# A minibinder against Copper(I)-binding protein

The surface of Copper(I)-binding protein covered by this minibinder combined strands with loops. The strands presented arginine, tyrosine, threonine and serine side chains capable of hydrogen bonding, while the loops offered nonpolar patches rich in proline and leucine.

Target sequence: MKRTIHTLAALSLCVASLDAFAAPPAVSNCWVRLLPGNLPSGAYFDVTNPGSAAIEIESVDSDAFGMAMLHRTQRNGSTSTMEMVHTATVPANGTLKFAPGGYHVMLEQPKQPVAIGSTIALTFTFGDGEKTTAQCAVKSPATMVK

Starting design, 76 residues: QSISFEEFEKRQKKAFKEEVKKNGLSGYKEEIEGILSLDTLLSMKSYIEKNNLEPKEGIQKIAKLLAKMLKKIVSQ

All structures and binding outcomes described here were predicted by computation, and none was measured.

The binder's third helix supplied much of the interface. Its D39 hydrogen-bonded to target Y44, T73 and G101, its L42 lay against target T73 and S80 to M82, and its Y47 covered the target loop from N38 to P40. The fourth helix met target P36, L39, I116 and P141, the second reached P141 and A142, and the first touched T79 and S80. Each candidate was made from the best design so far and compared with it.

## Y47W

Replacing binder Y47 with tryptophan left predicted affinity about the same. Both rings rested on target N38, L39 and P40. The indole added a hydrogen bond to the N38 backbone, and binder L65 reached target L39. The loop apparently accommodated either aromatic side chain without rewarding the extra contacts, and tyrosine was retained.

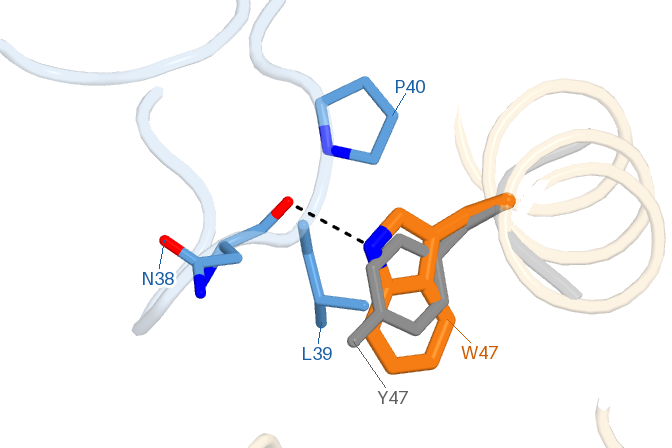
Y47W beside target N38, L39 and P40, with the old side chain gray, the new one orange and target residues blue. Dashes in these pictures mark polar contacts in a single prediction; the text follows the consensus of the predictions, so the two can differ.

## L42Y

The third-helix substitution L42Y brought neither a predicted gain nor a loss. Tyrosine kept leucine's contacts with target S80, T81 and M82 and added hydrogen bonds to S80 and the T81 backbone, but left T73. Elsewhere, binder Y47, M69 and I73 lost touch with target P40, L34 and P141, respectively. These changes may have offset one another, and leucine stayed.

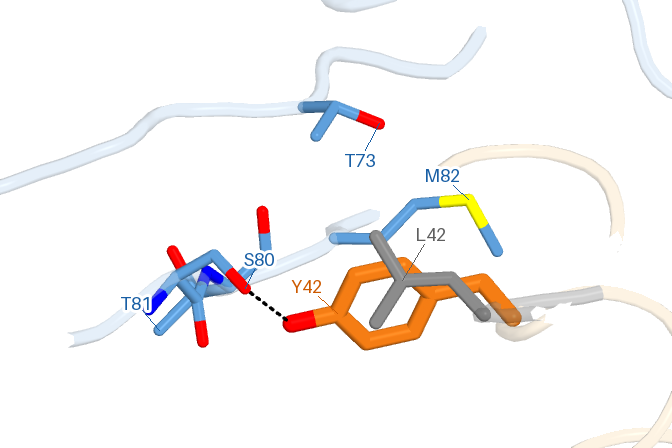
L42Y with target T73, S80, T81 and M82.

## E6D

With E6D in its first helix, the binder was about as likely to bind, by the model. Glutamate had leaned on target T79, whereas the shorter aspartate touched S78 and hydrogen-bonded to it. Trading one small polar neighbor for another seemed to matter little, and the substitution was not kept.

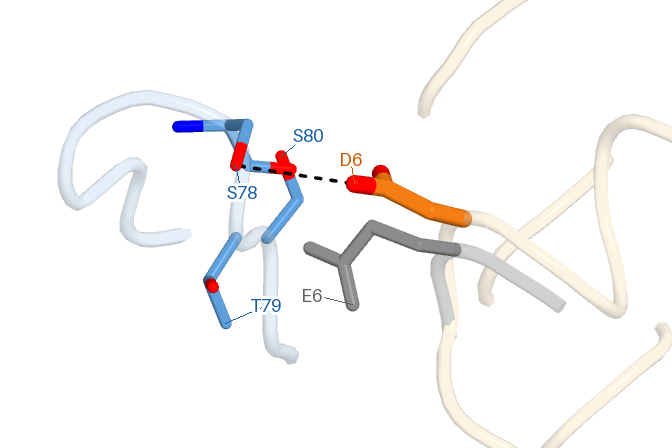
E6D near target S78, T79 and S80.

## I73L

Predicted binding held steady when binder I73 became leucine. In the fourth helix, isoleucine had spanned target I116, S140 and P141, while its isomer reached only S140. Binder M69 also lost target L34 and I116, and the backbone hydrogen bond between binder I35 and target P141 disappeared, although binder E6 gained one to the target T79 backbone. Some of this nonpolar packing therefore appeared dispensable. I73 remained.

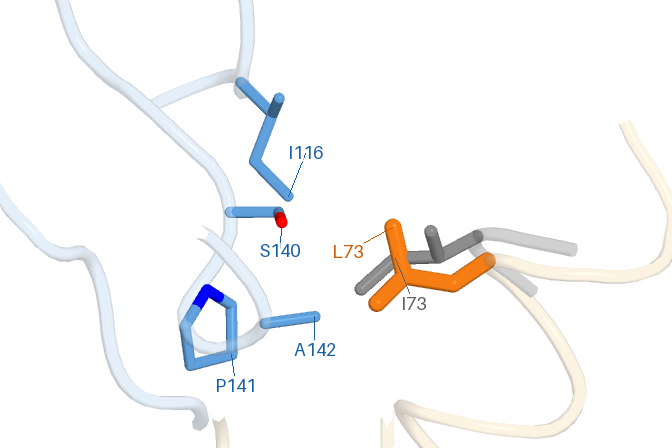
I73L against target I116, S140, P141 and A142.

## K50Q+E54D

The pair K50Q+E54D made no appreciable difference to predicted affinity and was set aside. Binder K50, in the third helix, had formed a salt bridge with target E108, which the neutral glutamine only grazed. Binder loop position 54 had no lasting target contact in either form. The backbone bond from binder I35 to target P141 and the contact of binder I73 with target I116 also went. The salt bridge probably contributed little, as is common when water competes for charged groups.

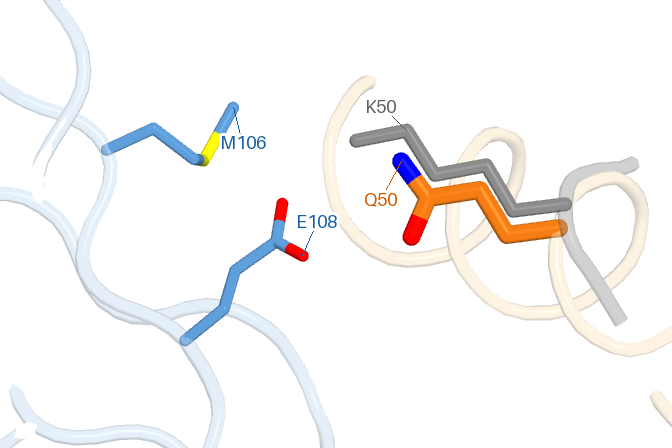
K50Q near target M106 and E108.

## I62M+L66Y

Together, I62M+L66Y in the fourth helix were predicted to diminish binding sharply. Binder I62 had rested on target L39, but methionine found no stable partner. At binder position 66, leucine's contact with target P36 gave way to tyrosine's with L35 and L39. Binder I35 came away from target P141, binder T40 exchanged packing on target L35 for a hydrogen bond to R33, and binder L65 met target L39.

The new shapes may have disturbed how the helix sat on this loop, though neither substitution could be blamed alone. Both were discarded.

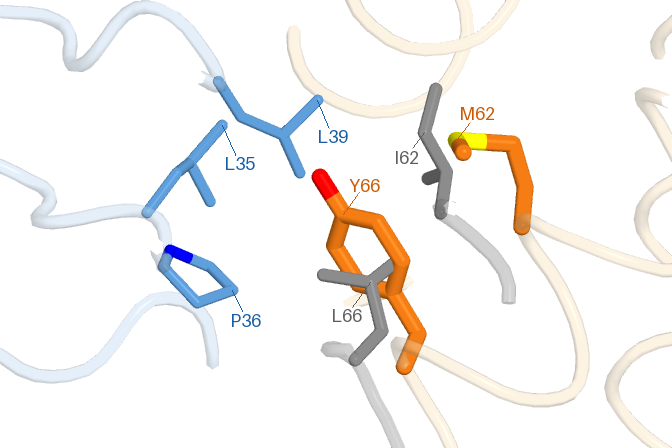
I62M+L66Y with target L35, P36 and L39.

## T40S

T40S, near the start of the third helix, was predicted to boost binding. Serine lay against target L35 just as threonine had, so the contacts did not explain the gain. Serine keeps the hydroxyl but lacks threonine's branching methyl group, which might have eased a close fit or suited the helix better. This candidate became the best design so far, and S40 was carried forward.

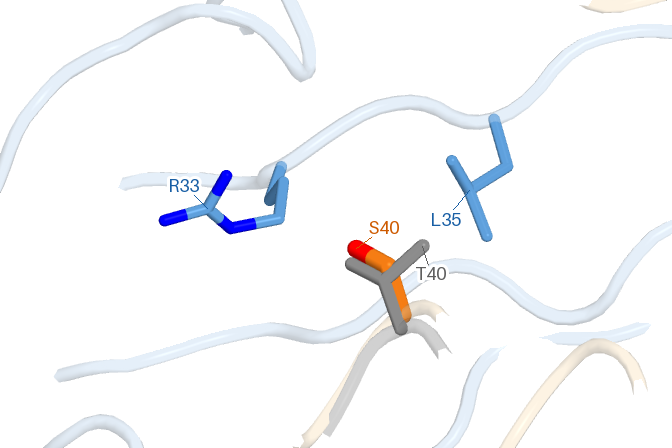
T40S beside target R33 and L35.

## L42Q

Predicted affinity was lower with L42Q. Leucine had covered target T73, S80, T81 and M82, whereas glutamine packed only against M82 and hydrogen-bonded to the side chain and backbone of S80. A flexible amide is costly to strip of water, and its bonds apparently did not repay the lost coverage of the strand, most of which tyrosine had preserved. The binder kept L42.

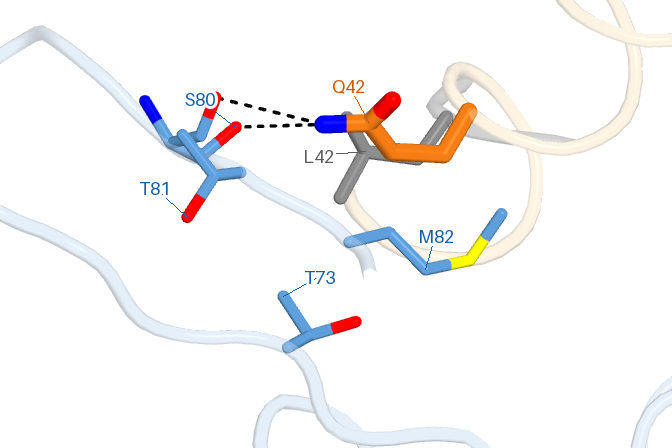
L42Q against target T73, S80, T81 and M82.

## L42Q+I62G

Combining L42Q+I62G produced a large predicted loss, and neither was adopted. Glutamine again bonded to target S80 and touched M82, while glycine removed the side chain that had met target L39. Binder D39 lost its hydrogen bond to target T73 and settled against Y44, and binder E33 and M44 picked up target M144 and L39, respectively.

Because L42Q alone had cost less in the same design, I62G likely caused the additional damage. Lost nonpolar packing and glycine's tendency to loosen a helix were both plausible reasons.

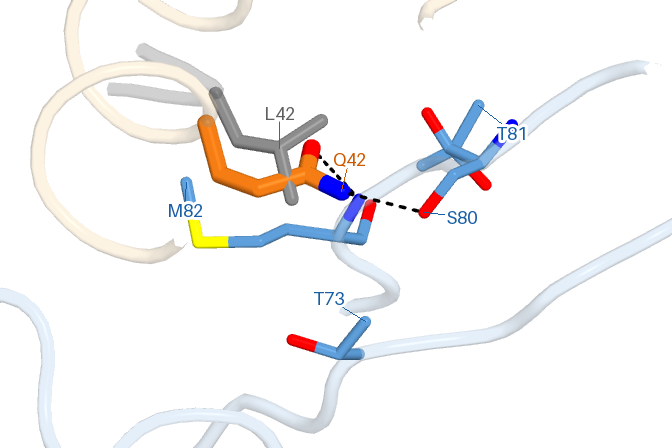
The L42Q substitution of this pair, with target T73, S80, T81 and M82.

## S37Q+D39T

The candidate bearing S37Q+D39T was less likely to bind, by the model. In the loop before the third helix, binder S37 had only brushed target R33 in this comparison, and glutamine reached M144 and bonded to the backbones of T143 and V145. Threonine at binder position 39 stayed against target P100 but traded aspartate's hydrogen bonds with Y44, T73 and G101 for one with R33. Binder S40 also bonded to target R33, while binder L38 left target T73.

Loss of the aspartate network was a reasonable explanation, although the paired substitutions could not be separated. Neither was kept.

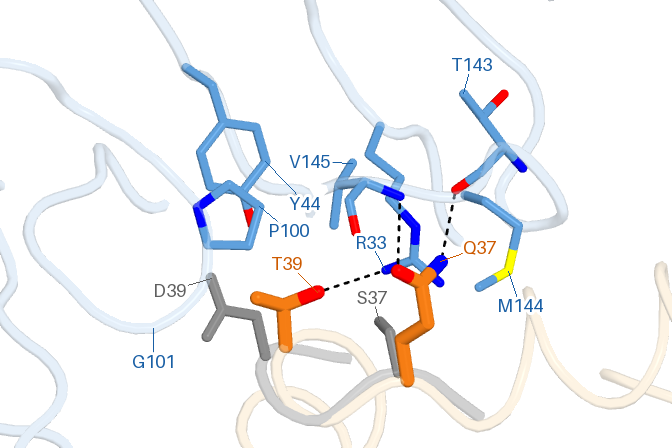
S37Q+D39T among target R33, Y44, P100, G101 and T143 to V145.

## L42H

Histidine in place of binder L42 left predicted binding essentially unchanged. It gave up target T73 but still covered S80, T81 and M82 and hydrogen-bonded to S80, whose backbone also gained a bond from binder E6. Like tyrosine and unlike glutamine, histidine laid a ring along the strand, suggesting that coverage mattered more here than hydrogen bonding. Leucine was retained.

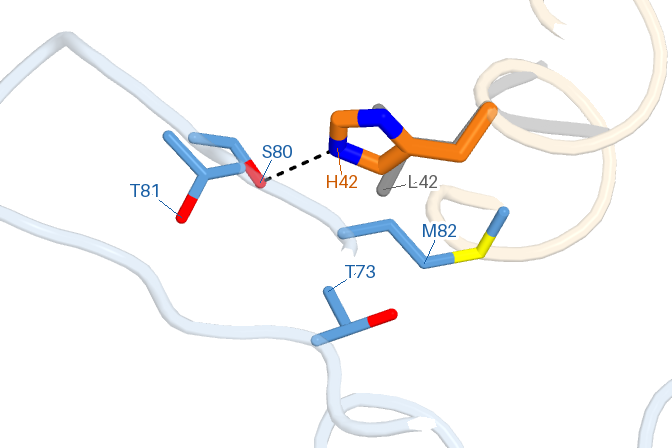
L42H alongside target T73, S80, T81 and M82.

## E6M

E6M had no clear effect on predicted affinity. In the best design so far, binder E6 lay against target S78, which methionine scarcely reached. Neither the charge nor this contact seemed important, and the substitution was not carried forward.

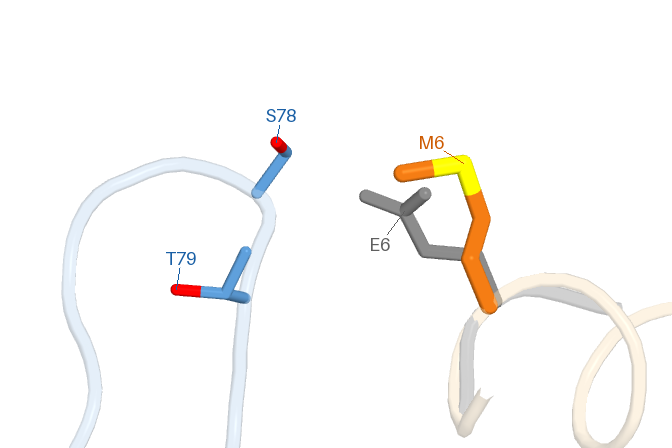
E6M near target S78 and T79.

## I35M+M69A

Predicted affinity was higher with I35M+M69A. In the binder's second helix, methionine took over isoleucine's contacts with target P141 and A142. In the fourth, M69 had stretched across target L34, P36, I116 and P141, and alanine retained only P36.

The gain thus came with less extensive contact. Both original side chains had met target P141, so shortening one while making the other more flexible may have relieved crowding. Alanine also favors helices. Neither substitution was tested alone, and both joined S40 in the best design so far.

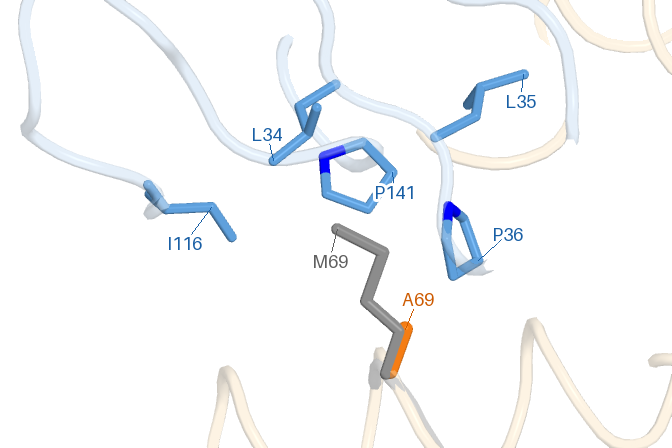
M69A with target L34, L35, P36, I116 and P141.

## A69G

Trimming the binder further with A69G gave a predicted loss. Alanine's methyl group had rested on target P36, which glycine hardly touched, and binder I73 lost its contact with target S140. The methyl probably supplied useful packing, helix stability or both, so A69 stayed.

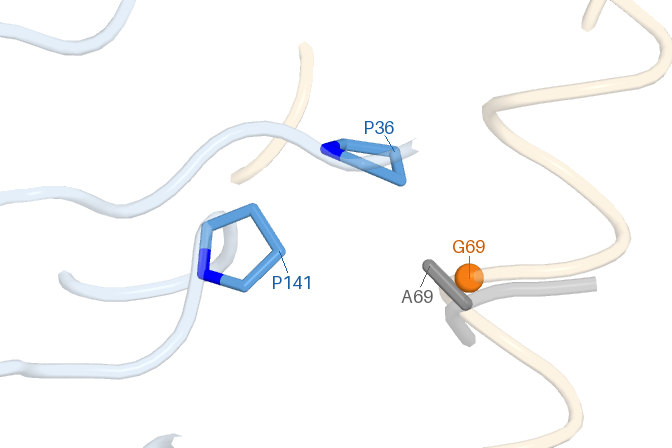
A69G beside target P36 and P141.

## D39W

D39W made the design far less likely to bind, by the model. Tryptophan lay against target Y44 and H104 but lost aspartate's contact with P100 and its hydrogen bonds to Y44, T73 and the G101 backbone. Binder S37 lost its bond to target R33, and binder L38 left target T73. In exchange, the binder G34 backbone bonded to target R33 and binder E33 met target M144. A bulky indole seemed poorly matched to a site of hydrogen-bond donors, and it was rejected.

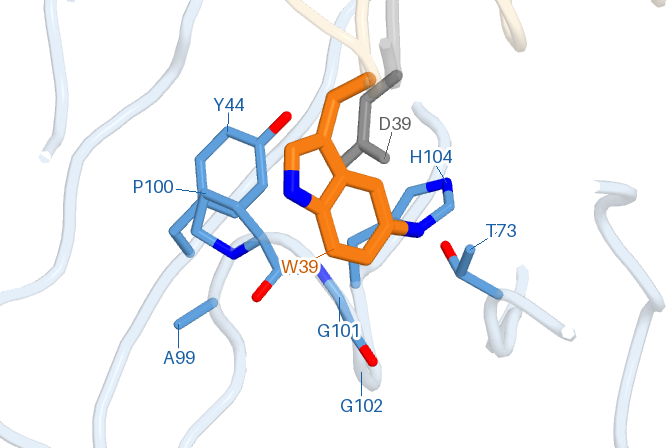
D39W amid target Y44, T73, P100, G101 and H104.

## D39H

At the same binder position, D39H was predicted to diminish binding. Histidine preserved the hydrogen bonds to target Y44, T73 and G101, and extended the packing from P100 to Y44, G101 and H104. Its neighbors nevertheless changed as they had with tryptophan: binder S37 and L38 lost target R33 and T73, while binder G34 and E33 gained target R33 and M144.

Keeping the same bonding partners was evidently not enough. Aspartate's compact size or negative charge may have mattered as well, and D39 remained.

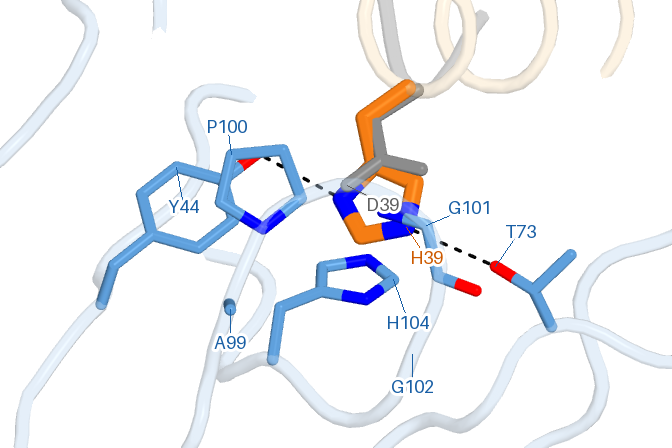
D39H amid target Y44, T73, P100, G101 and H104.

## Q12I

The first-helix substitution Q12I left predicted affinity where it was. Neither glutamine nor isoleucine made a persistent contact with the target, which probably accounted for the indifference. A new contact between binder E33 and target M144 brought no evident benefit, and Q12 was kept.

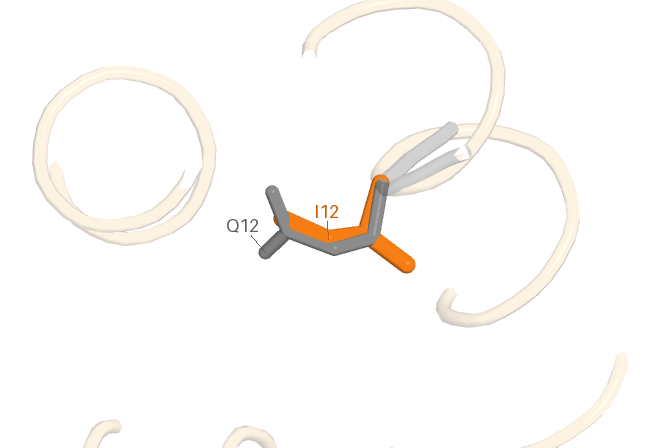
Q12I, with no target residue near enough to be drawn.

## E6Y

With E6Y, the model found binding about equally likely. Binder E6 by now only skimmed target S78, and tyrosine made no steady contact, although binder E33 again reached target M144. The aromatic ring apparently found no surface to rest on and was not adopted.

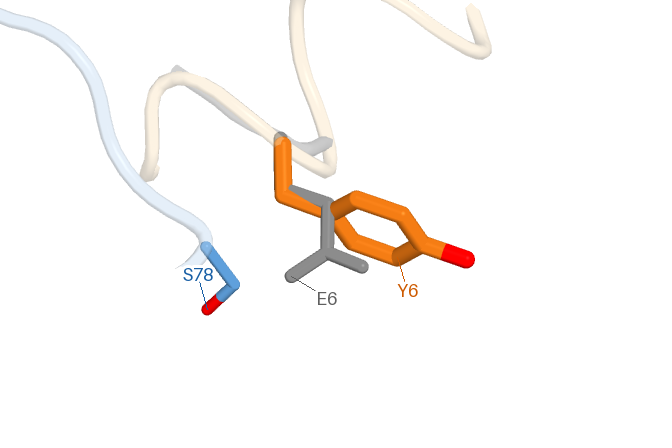
E6Y near target S78.

## E6A

Shortening binder E6 to alanine was neutral for predicted binding. The faint contact with target S78 disappeared and nothing replaced it. Taken with aspartate, methionine and tyrosine, this suggested that the position demanded no particular size or charge. Glutamate stayed.

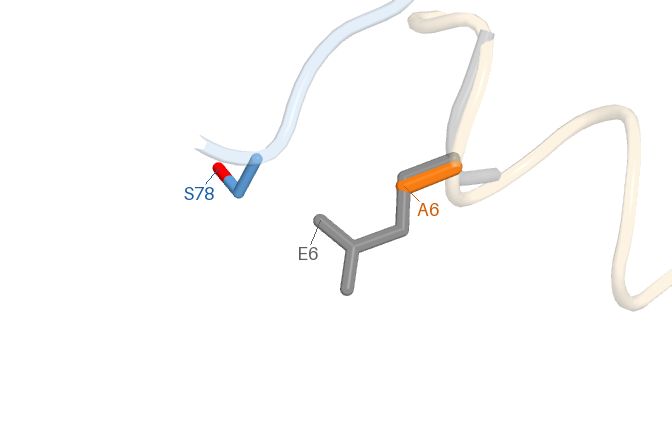
E6A near target S78.

## The resulting design and what the target favored

The best design overall carried I35M+T40S+M69A. Its predicted binding was far better than that of the start, and its interface was modelled with confidence.

Final sequence: QSISFEEFEKRQKKAFKEEVKKNGLSGYKEEIEGMLSLDSLLSMKSYIEKNNLEPKEGIQKIAKLLAKALKKIVSQ

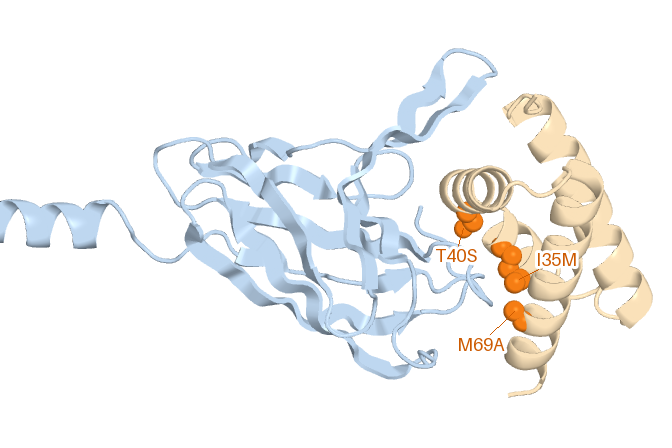
The whole final complex, with the target pale blue, the binder pale orange and the side chains changed by I35M+T40S+M69A as orange spheres.

The predictions favored a compact polar anchor flanked by nonpolar packing. At binder position 39, that anchor was aspartate, bonded to target Y44, T73 and G101, and every candidate that replaced it fared worse. Beside it, serine was preferred to threonine at position 40. Position 42 needed coverage of target S80 to M82, which leucine, tyrosine and histidine supplied, and either tyrosine or tryptophan served at position 47.

Along the target's loops, the predictions favored binder I62 against target L39 and, as a pair, binder M35 against target P141 and A142 with binder A69 against target P36. Binder positions 6 and 12 tolerated the substitutions tried, as did 73, and the salt bridge from binder K50 appeared optional. The choices to avoid in the binder were bulky rings at 39, glutamine at 42, glycine at 62 or 69, and the combinations I62M+L66Y and S37Q+D39T. On this surface, side-chain fit seemed a better guide to predicted affinity than added hydrogen bonds.